# Nanobody mutations against a DUF1934 domain-containing protein, loop by loop

The target is a DUF1934 domain-containing protein (the sequence may be one domain of it).

Target sequence: MTSQEIEIEWVSRIPGSRSPLRMSLRGRLKEGTDGFYLTYRAEGASQYIIKFTKGEALIRRRGQYPLRQPLKLGKSLHGKLGTPSGNLATEAAAESITATWSPESGSGAAGLVYRLNIQGEDAGTFRITWSFMRL

Starting nanobody, the first reference: EVQLVESGGGLVQAGGSLGLSCSASGLIFRFYFMGWYRQAPGKQREFVARILNDGSTDYADTVKGRFTISRDNAKNTVYLQMNSLKPEDTAVYYCSSEIVMQPPYWGQGTLVTVSS

A model of the two together, with the target as the first chain:
Amino acid sequence: MTSQEIEIEWVSRIPGSRSPLRMSLRGRLKEGTDGFYLTYRAEGASQYIIKFTKGEALIRRRGQYPLRQPLKLGKSLHGKLGTPSGNLATEAAAESITATWSPESGSGAAGLVYRLNIQGEDAGTFRITWSFMRL
Amino acid sequence: EVQLVESGGGLVQAGGSLGLSCSASGLIFRFYFMGWYRQAPGKQREFVARILNDGSTDYADTVKGRFTISRDNAKNTVYLQMNSLKPEDTAVYYCSSEIVMQPPYWGQGTLVTVSS
Repeated sequence: MTSQEIEIEWVSRIPGSRSPLRMSLRGRLKEGTDGFYLTYRAEGASQYIIKFTKGEALIRRRGQYPLRQPLKLGKSLHGKLGTPSGNLATEAAAESITATWSPESGSGAAGLVYRLNIQGEDAGTFRITWSFMRL
Repeated sequence: EVQLVESGGGLVQAGGSLGLSCSASGLIFRFYFMGWYRQAPGKQREFVARILNDGSTDYADTVKGRFTISRDNAKNTVYLQMNSLKPEDTAVYYCSSEIVMQPPYWGQGTLVTVSS
């Protein structure tokens, strides 16, 4: 299964903001048996590795705040966020997980809507979309 | 709209002190990790200091003991107190904010110049 270079339009809506946050990123897509992986670098040296499968996602980040956050539609799952002072507990309740990739057109999209708790406190509902296409 | 606005930059003599602040809007401040980074001309942006939502702090080795980061959640503001400044501290200083699963958001920067 080959890795392909892609351009990503990342859009996020966070609690407390009226306008979305937007970035254009360059990354890679790798097809898997039951879904696909996105890999991209953002914000200094932080690398994101995101696996999408049916109704599920796994978000990993390497860098100054390492992260492992599983997501499953309709479930609240524990994650772990690394900091210099130790790990922080996270919990994400996925309300929507969508992911599509068309090898024929070389385009796809992914979306997450999730409620986030950080060390037991409700941080609100976050919405992220990725739109991507083969370079 | 998320906005991070830095202020307090300027010209200062070596050995002097300067306080920076960064005002945040469009986010629920208490959940965010806040940080300061700097970029000198021709160099990559480098970490300076960070303060987590629980108040714990971390510093680059080059500024430890001289710089202090703090936050005031009631004012949605993060501060960087810089003491014992050196010419090599000359840079544009950027405020950052970060929460789980989101890339950091950045301010526009404030210039600090330290003269000999």

Every structure and outcome here was computed, and no binding was measured. Numbering simply runs along each chain, without an antibody scheme.

## Across the three CDR loops

The first variant was Q102W/P103M, at the tip of CDR3. In the reference, Gln102 packed on the target's Trp10 and hydrogen-bonded to Ser12, while Pro103 lay against Trp10, Met23 and Ala42. The variant is predicted to bind worse, so the reference stayed. Neither new side chain was placed with confidence. Tryptophan's extra bulk may be part of the problem, but the two mutations can't be separated.

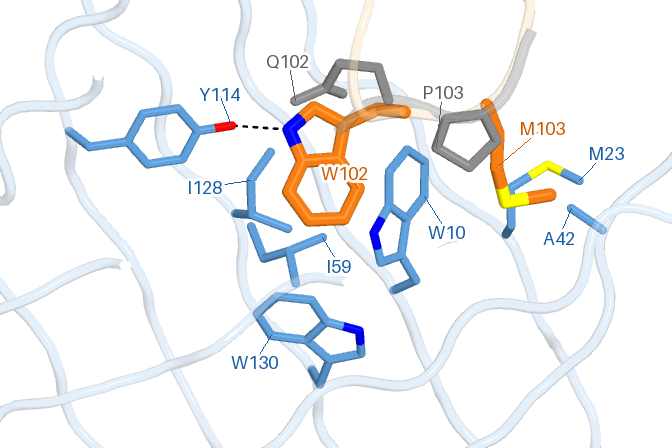
Q102W and P103M in CDR3, with target residues including Trp10, Met23 and Ala42. Each close-up shows one of several predicted models, with close polar atoms joined by dashes; the discussion ignores those that don't recur across predictions.

Next came R30N in CDR1, where Arg30 formed a salt bridge with the target's Glu121. Predicted binding is weaker, and the reference was kept. Asn30 had no reliable modelled position, but asparagine carries no charge, so losing the salt bridge is the likely reason.

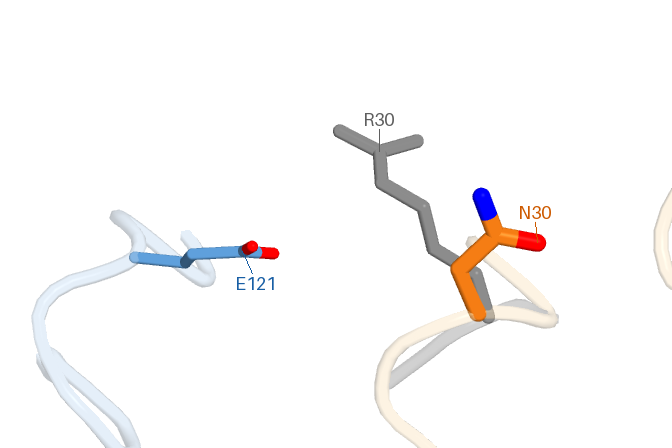
R30N in CDR1, with the target's Glu121.

F33I/V100L changed two buried-type side chains. Phe33 (CDR1) packed on the target's Tyr65, Leu81, Thr83 and Leu88; Val100 (CDR3) packed on Leu67, Thr90 and Leu116. The variant comes out behind in the prediction and was dropped. The model gave no trustworthy contacts for either replacement. Isoleucine lacks phenylalanine's aromatic ring, which may matter beside Tyr65, though V100L could equally be responsible.

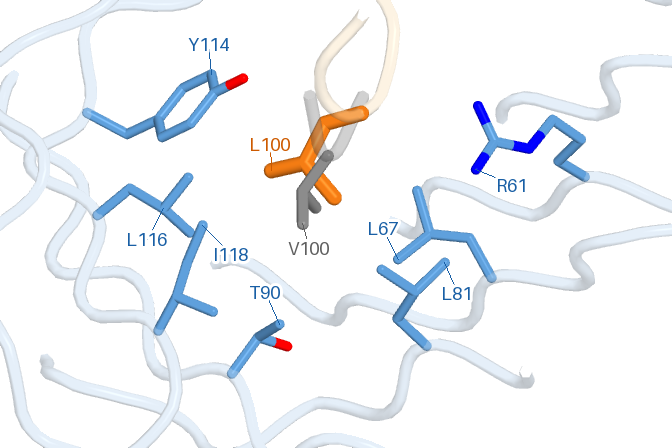
V100L in CDR3, with target residues including Leu67, Thr90 and Leu116.

R50E reversed a charge in CDR2. Arg50 hydrogen-bonded to the target's Gln64 and packed on Gln64, Tyr65 and Pro84. The predicted effect is negative, so Arg50 stayed. Glu50's placement was uncertain, and since glutamate can also hydrogen-bond, the cause remains open.

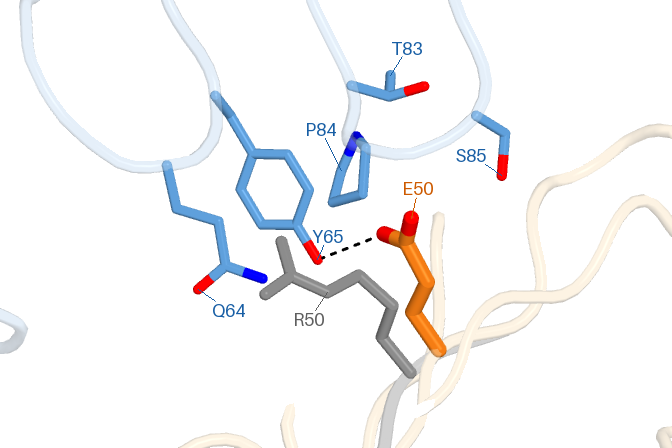
R50E in CDR2, with target residues including Gln64, Tyr65 and Pro84.

## Gly26 and the target's Ser17 loop

G26L put a side chain at the start of CDR1, where Gly26 shared a backbone-to-backbone hydrogen bond with the target's Ser17. This variant is predicted to bind worse and was not carried forward. Leu26 could not be placed confidently; added bulk so close to the target loop is a plausible reason.

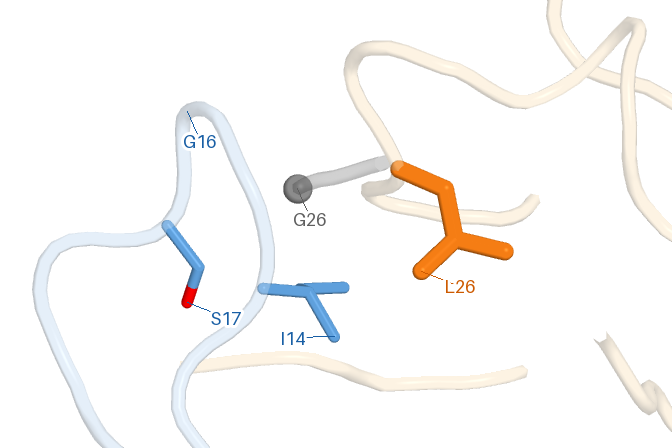
G26L in CDR1, with the target's Ile14, Gly16 and Ser17.

G26I tested a differently shaped side chain at the same spot, with the same Ser17 hydrogen bond at stake. It too falls behind the reference in the prediction, again without a dependable position for the new residue. Crowding would fit both results.

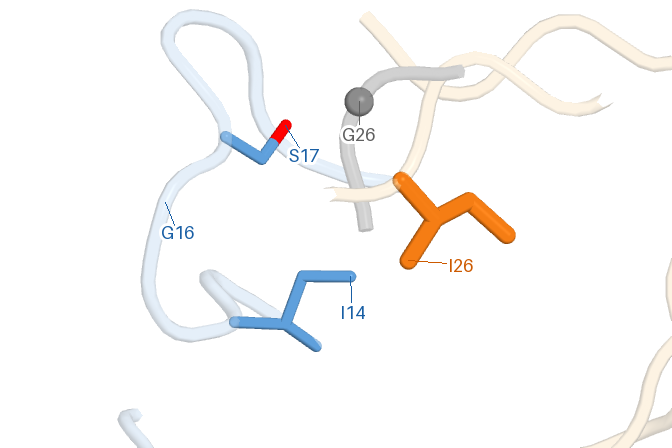
G26I in CDR1, with the target's Ile14, Gly16 and Ser17.

## Position 53 and the tip of CDR3

N53Y changed a CDR2 residue that made only slight contact with the target's Leu88 and Ile118. The variant is predicted to bind better, and Tyr53 was carried into the new reference. It packs on Ile118 and Gln119, and Gln102 gained contact with Ile128. In exchange, Phe33 lost Thr83 and Glu98 lost Tyr65. The larger aromatic surface at position 53 probably helps.

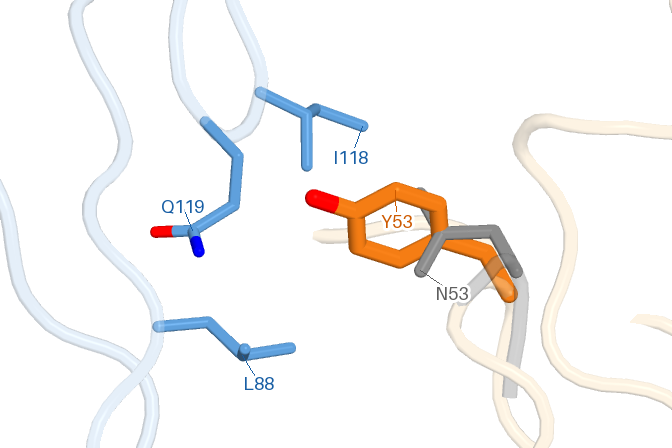
N53Y in CDR2, with the target's Leu88, Ile118 and Gln119.

Y53W/P103L started from that reference, with Tyr53 on Ile118 and Gln119 and Pro103 on Trp10, Met23 and Ala42. It comes out ahead in the prediction, and both mutations were carried forward. Trp53 kept its contacts and added Leu81 and Leu88. Leu103 gave up Ala42 but packed on Trp10, Met23, Leu25 and Tyr48. Nearby, Val100 gained Leu81 and Leu116, and Gln102 gained Phe126. Broader hydrophobic contact is the likely reason, with the credit undivided.

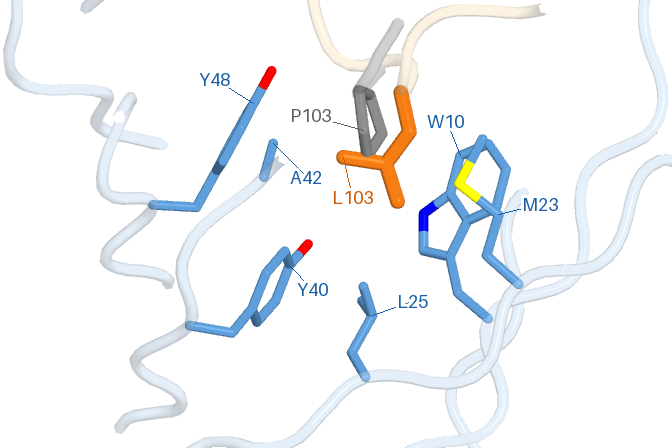
P103L in CDR3, with target residues including Trp10, Met23, Leu25 and Tyr48.

## From the CDR edges to the CDR3 core

F31Y/S56E paired a CDR1 mutation with one in CDR2. Phe31 packed on the target's Ile118, Glu121, Asp122 and Ala123, while Ser56 only brushed Ser85. Predicted binding is much weaker, and the reference stood. Tyr31 hydrogen-bonded to the backbone of Asp122 but lost Ile118 and Glu121; Glu56 still made only slight contact with Ser85. Elsewhere, Glu1 lost its hydrogen bond to Ser17 and Trp53 lost Leu81, while Ile28 gained Pro15 and Gln102 gained Ile14. These modest shifts don't explain so large a drop.

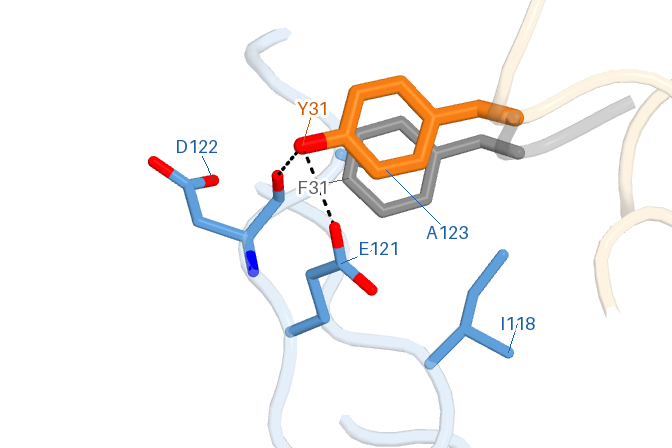
F31Y in CDR1, with the target's Ile118, Glu121, Asp122 and Ala123.

E98M/M101W changed two CDR3 residues: Glu98, in a salt bridge with the target's Arg61, and Met101, packed on Ile59, Gln69 and Tyr114. The variant is predicted to bind worse and was set aside. Met98 made only light contact with Tyr48, Arg61 and Tyr65. Trp101 packed on Ile59, Leu67 and Tyr114 and hydrogen-bonded to Tyr114. Val100 gained a backbone hydrogen bond to Arg61 but lost Leu81, and Ile99 lost Leu116. Methionine can't replace glutamate's charge opposite Arg61, which may outweigh the gains.

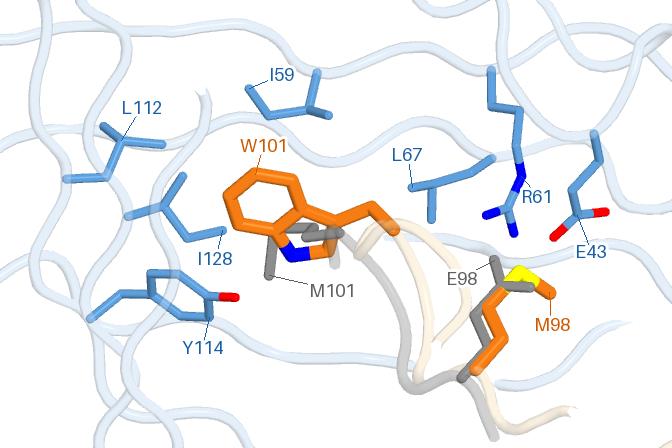
M101W and E98M in CDR3, with target residues including Ile59, Arg61, Leu67 and Tyr114.

Y32T/R50V came next. Tyr32 (CDR1) touched the target's Ile14 and Phe126 lightly, and Arg50 by now packed only on Tyr65. The pair is predicted to be tolerated, with binding about the same, so the reference was unchanged. Thr32 made no steady contact, while Val50 still packed on Tyr65. Asp58 and Glu98 gained hydrogen bonds to Tyr65 and Tyr48, and Ile28 gained Pro15; Glu1 lost its bond to Ser17, Val2 lost Ile14 and Leu52 lost Tyr65. Gains and losses may roughly cancel.

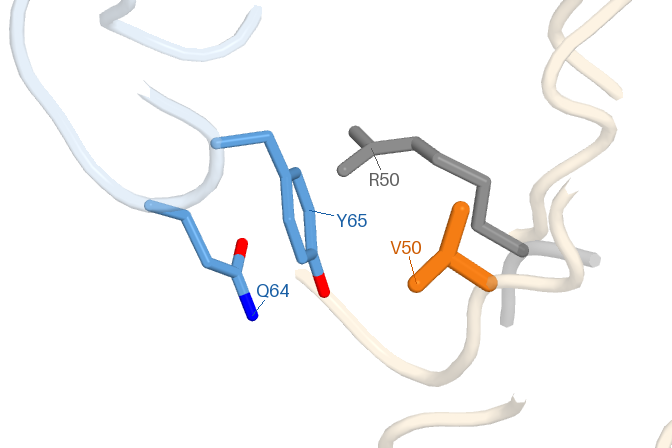
R50V in CDR2, with the target's Gln64 and Tyr65.

## CDR1 beside Ile14, CDR2 beside Tyr65

G26R/L52E replaced Gly26, now in light contact with target residues Ile14 to Ser17, and Leu52 (CDR2), packed on Tyr65 and Thr83. The combination is predicted to be strongly damaging and was rejected. Neither new residue had a confident position. Glutamate puts a charge where leucine offered a greasy surface, a possible reason, but G26R may contribute just as much.

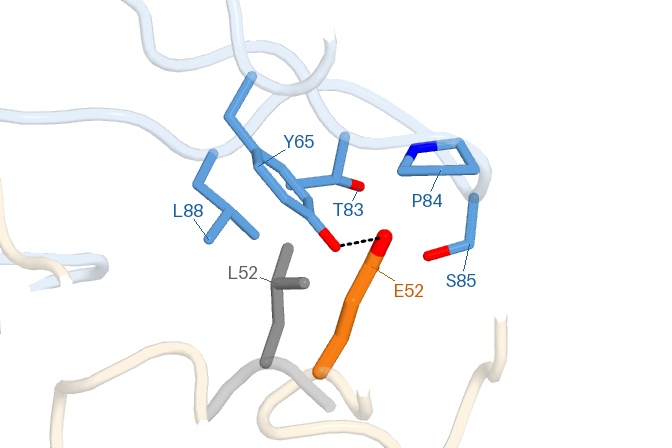
L52E in CDR2, with target residues including Tyr65, Thr83 and Leu88.

Y32W enlarged the CDR1 side chain that lightly touched the target's Ile14 and Phe126. The prediction puts it far behind the reference, which remained in place. Trp32 was not modelled reliably. Excess size is a reasonable suspicion, since the smaller threonine was tolerated within its pair.

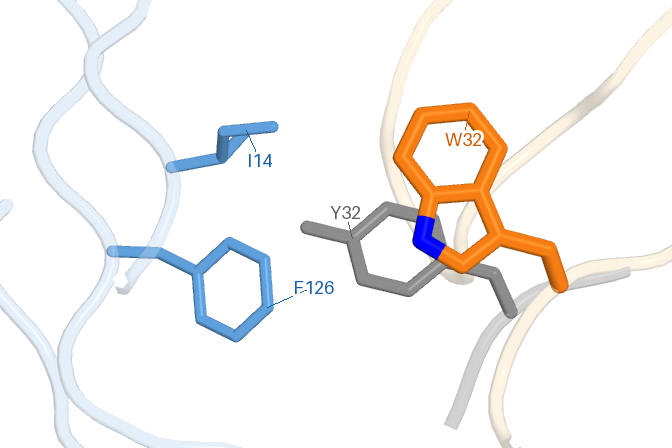
Y32W in CDR1, with the target's Ile14 and Phe126.

R50E/W53Y revisited two CDR2 positions. Arg50 packed on the target's Tyr65; Trp53 packed on Leu81, Leu88, Ile118 and Gln119. This variant is predicted to bind better, and both mutations joined the reference. Glu50 packed on and hydrogen-bonded to Tyr65. Tyr53 lost the two leucines but kept Ile118 and Gln119, and its side chain hydrogen-bonded to Glu121 and the backbone of Ile118. Asp58 gained a hydrogen bond to Tyr65 and Ile28 gained Pro15, while Val100 lost Leu81 and Leu116. The added polar contacts may explain the gain. R50E alone had looked unfavorable in the starting design, so its effect seems to depend on its surroundings.

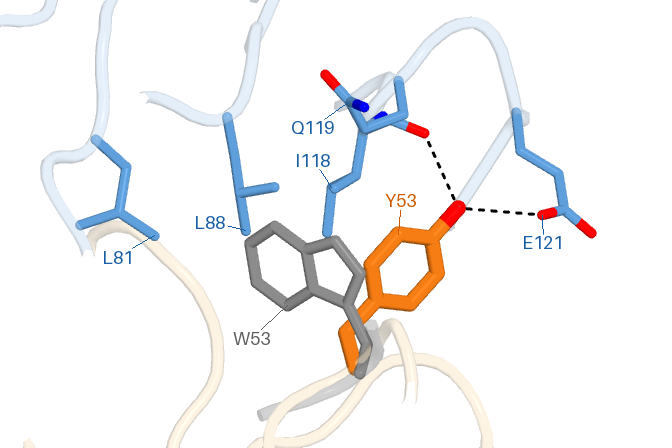
W53Y in CDR2, with the target's Leu81, Leu88, Ile118, Gln119 and Glu121.

E50R/M101F then altered Glu50, with its Tyr65 contacts, and Met101, packed on the target's Ile59, Gln69, Leu71 and Tyr114. Predicted binding is far weaker, so neither was kept. Arg50 still hydrogen-bonded to Tyr65 and also packed on Gln64. Phe101 lost Leu71 but added Leu67, Ala92 and Leu116, and Trp106 gained a hydrogen bond to Glu43. However, Tyr53 lost its bond to Glu121, and Asp58 lost those to Gln64 and Tyr65. Those polar losses may contribute; more packing did not rescue the variant.

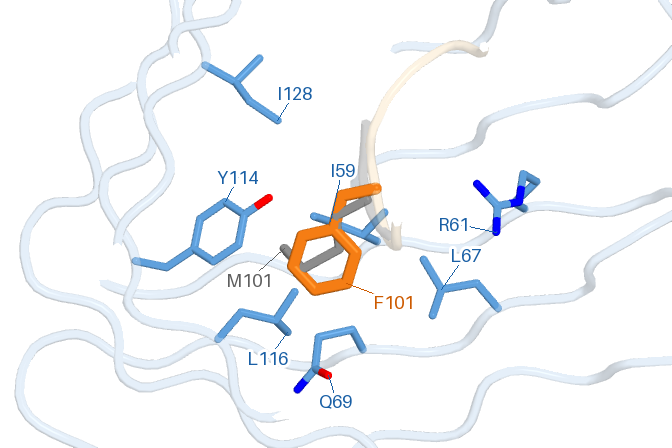
M101F in CDR3, with target residues including Ile59, Leu67, Gln69 and Tyr114.

L27Q changed a CDR1 residue in light contact with the target's Ile14, Pro15 and Gly16. It is predicted to be severely damaging, and Leu27 stayed. Gln27 had no confident placement. A polar side chain probably suits the area near Ile14 and Pro15 less well, though such light contacts don't account for the size of the effect.

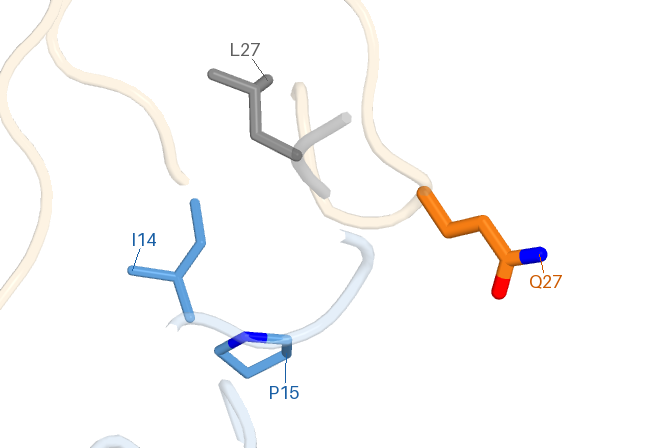
L27Q in CDR1, laid onto the earlier design's pose, with the target's Ile14 and Pro15.

R30G/Y53M removed Arg30, which was salt-bridged to the target's Glu121, and Tyr53, which packed on Ile118 and Gln119 and hydrogen-bonded to Glu121 and the backbone of Ile118. The variant lands far behind in the prediction and was discarded. Neither replacement was confidently positioned. Neither glycine nor methionine can supply the lost side chain's charge or hydroxyl, a likely reason, though the shares are unknown.

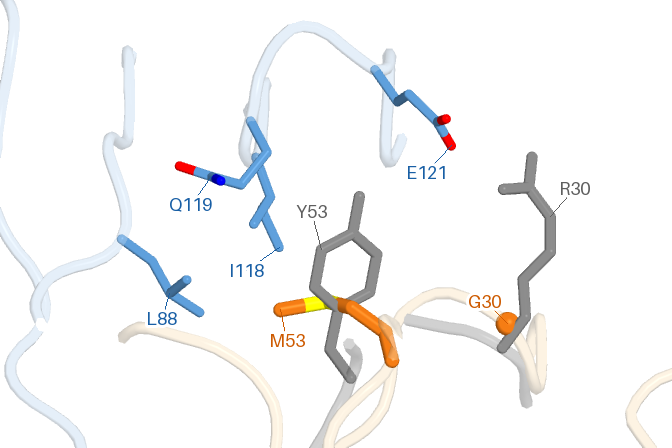
Y53M and R30G, with the target's Leu88, Ile118, Gln119 and Glu121.

## The final design and what this target wants

The best design overall carries R50E/N53Y/P103L relative to the start, and is predicted to bind far better than it.

Final sequence: EVQLVESGGGLVQAGGSLGLSCSASGLIFRFYFMGWYRQAPGKQREFVAEILYDGSTDYADTVKGRFTISRDNAKNTVYLQMNSLKPEDTAVYYCSSEIVMQLPYWGQGTLVTVSS

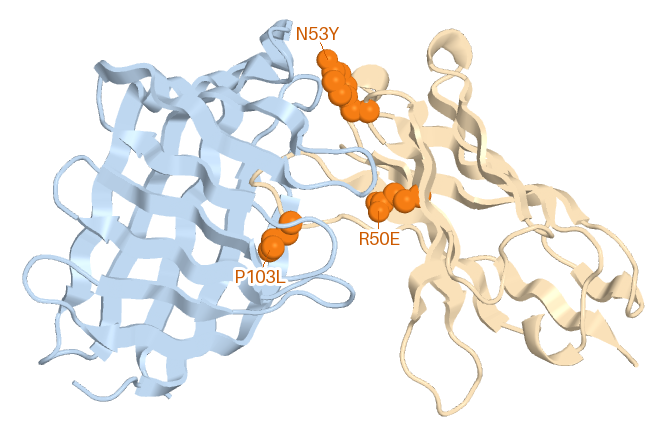
The whole final complex, target pale blue and binder pale orange, with side chains that differ from the start as orange spheres.

The predictions favor a greasy CDR3 core flanked by well-placed polar contacts. Position 53 wants an aromatic side chain: tyrosine beat asparagine on its own, and both tyrosine and tryptophan appeared in improved pairs. At 103, leucine suits the pocket around Trp10, Met23, Leu25 and Tyr48, though it was tested only alongside Y53W.

Keep Arg30 opposite Glu121. Glu98 opposite Arg61 also looks worth keeping, on the weaker evidence of one pair. Position 50 depends on context: glutamate was unfavorable alone in the starting design but part of a better pair later, and valine was tolerated in another.

Leave Gly26 without a side chain, Leu27 greasy, and position 32 no larger than tyrosine. Met101 is best left alone, since tryptophan and phenylalanine both appeared in weaker pairs. Phe31, Phe33, Leu52 and Val100 also look better unchanged, but each was altered only in combination, so that advice is tentative. Above all, avoid trading charge pairs or hydrogen bonds for bulk: extra packing alone did not guarantee a better prediction.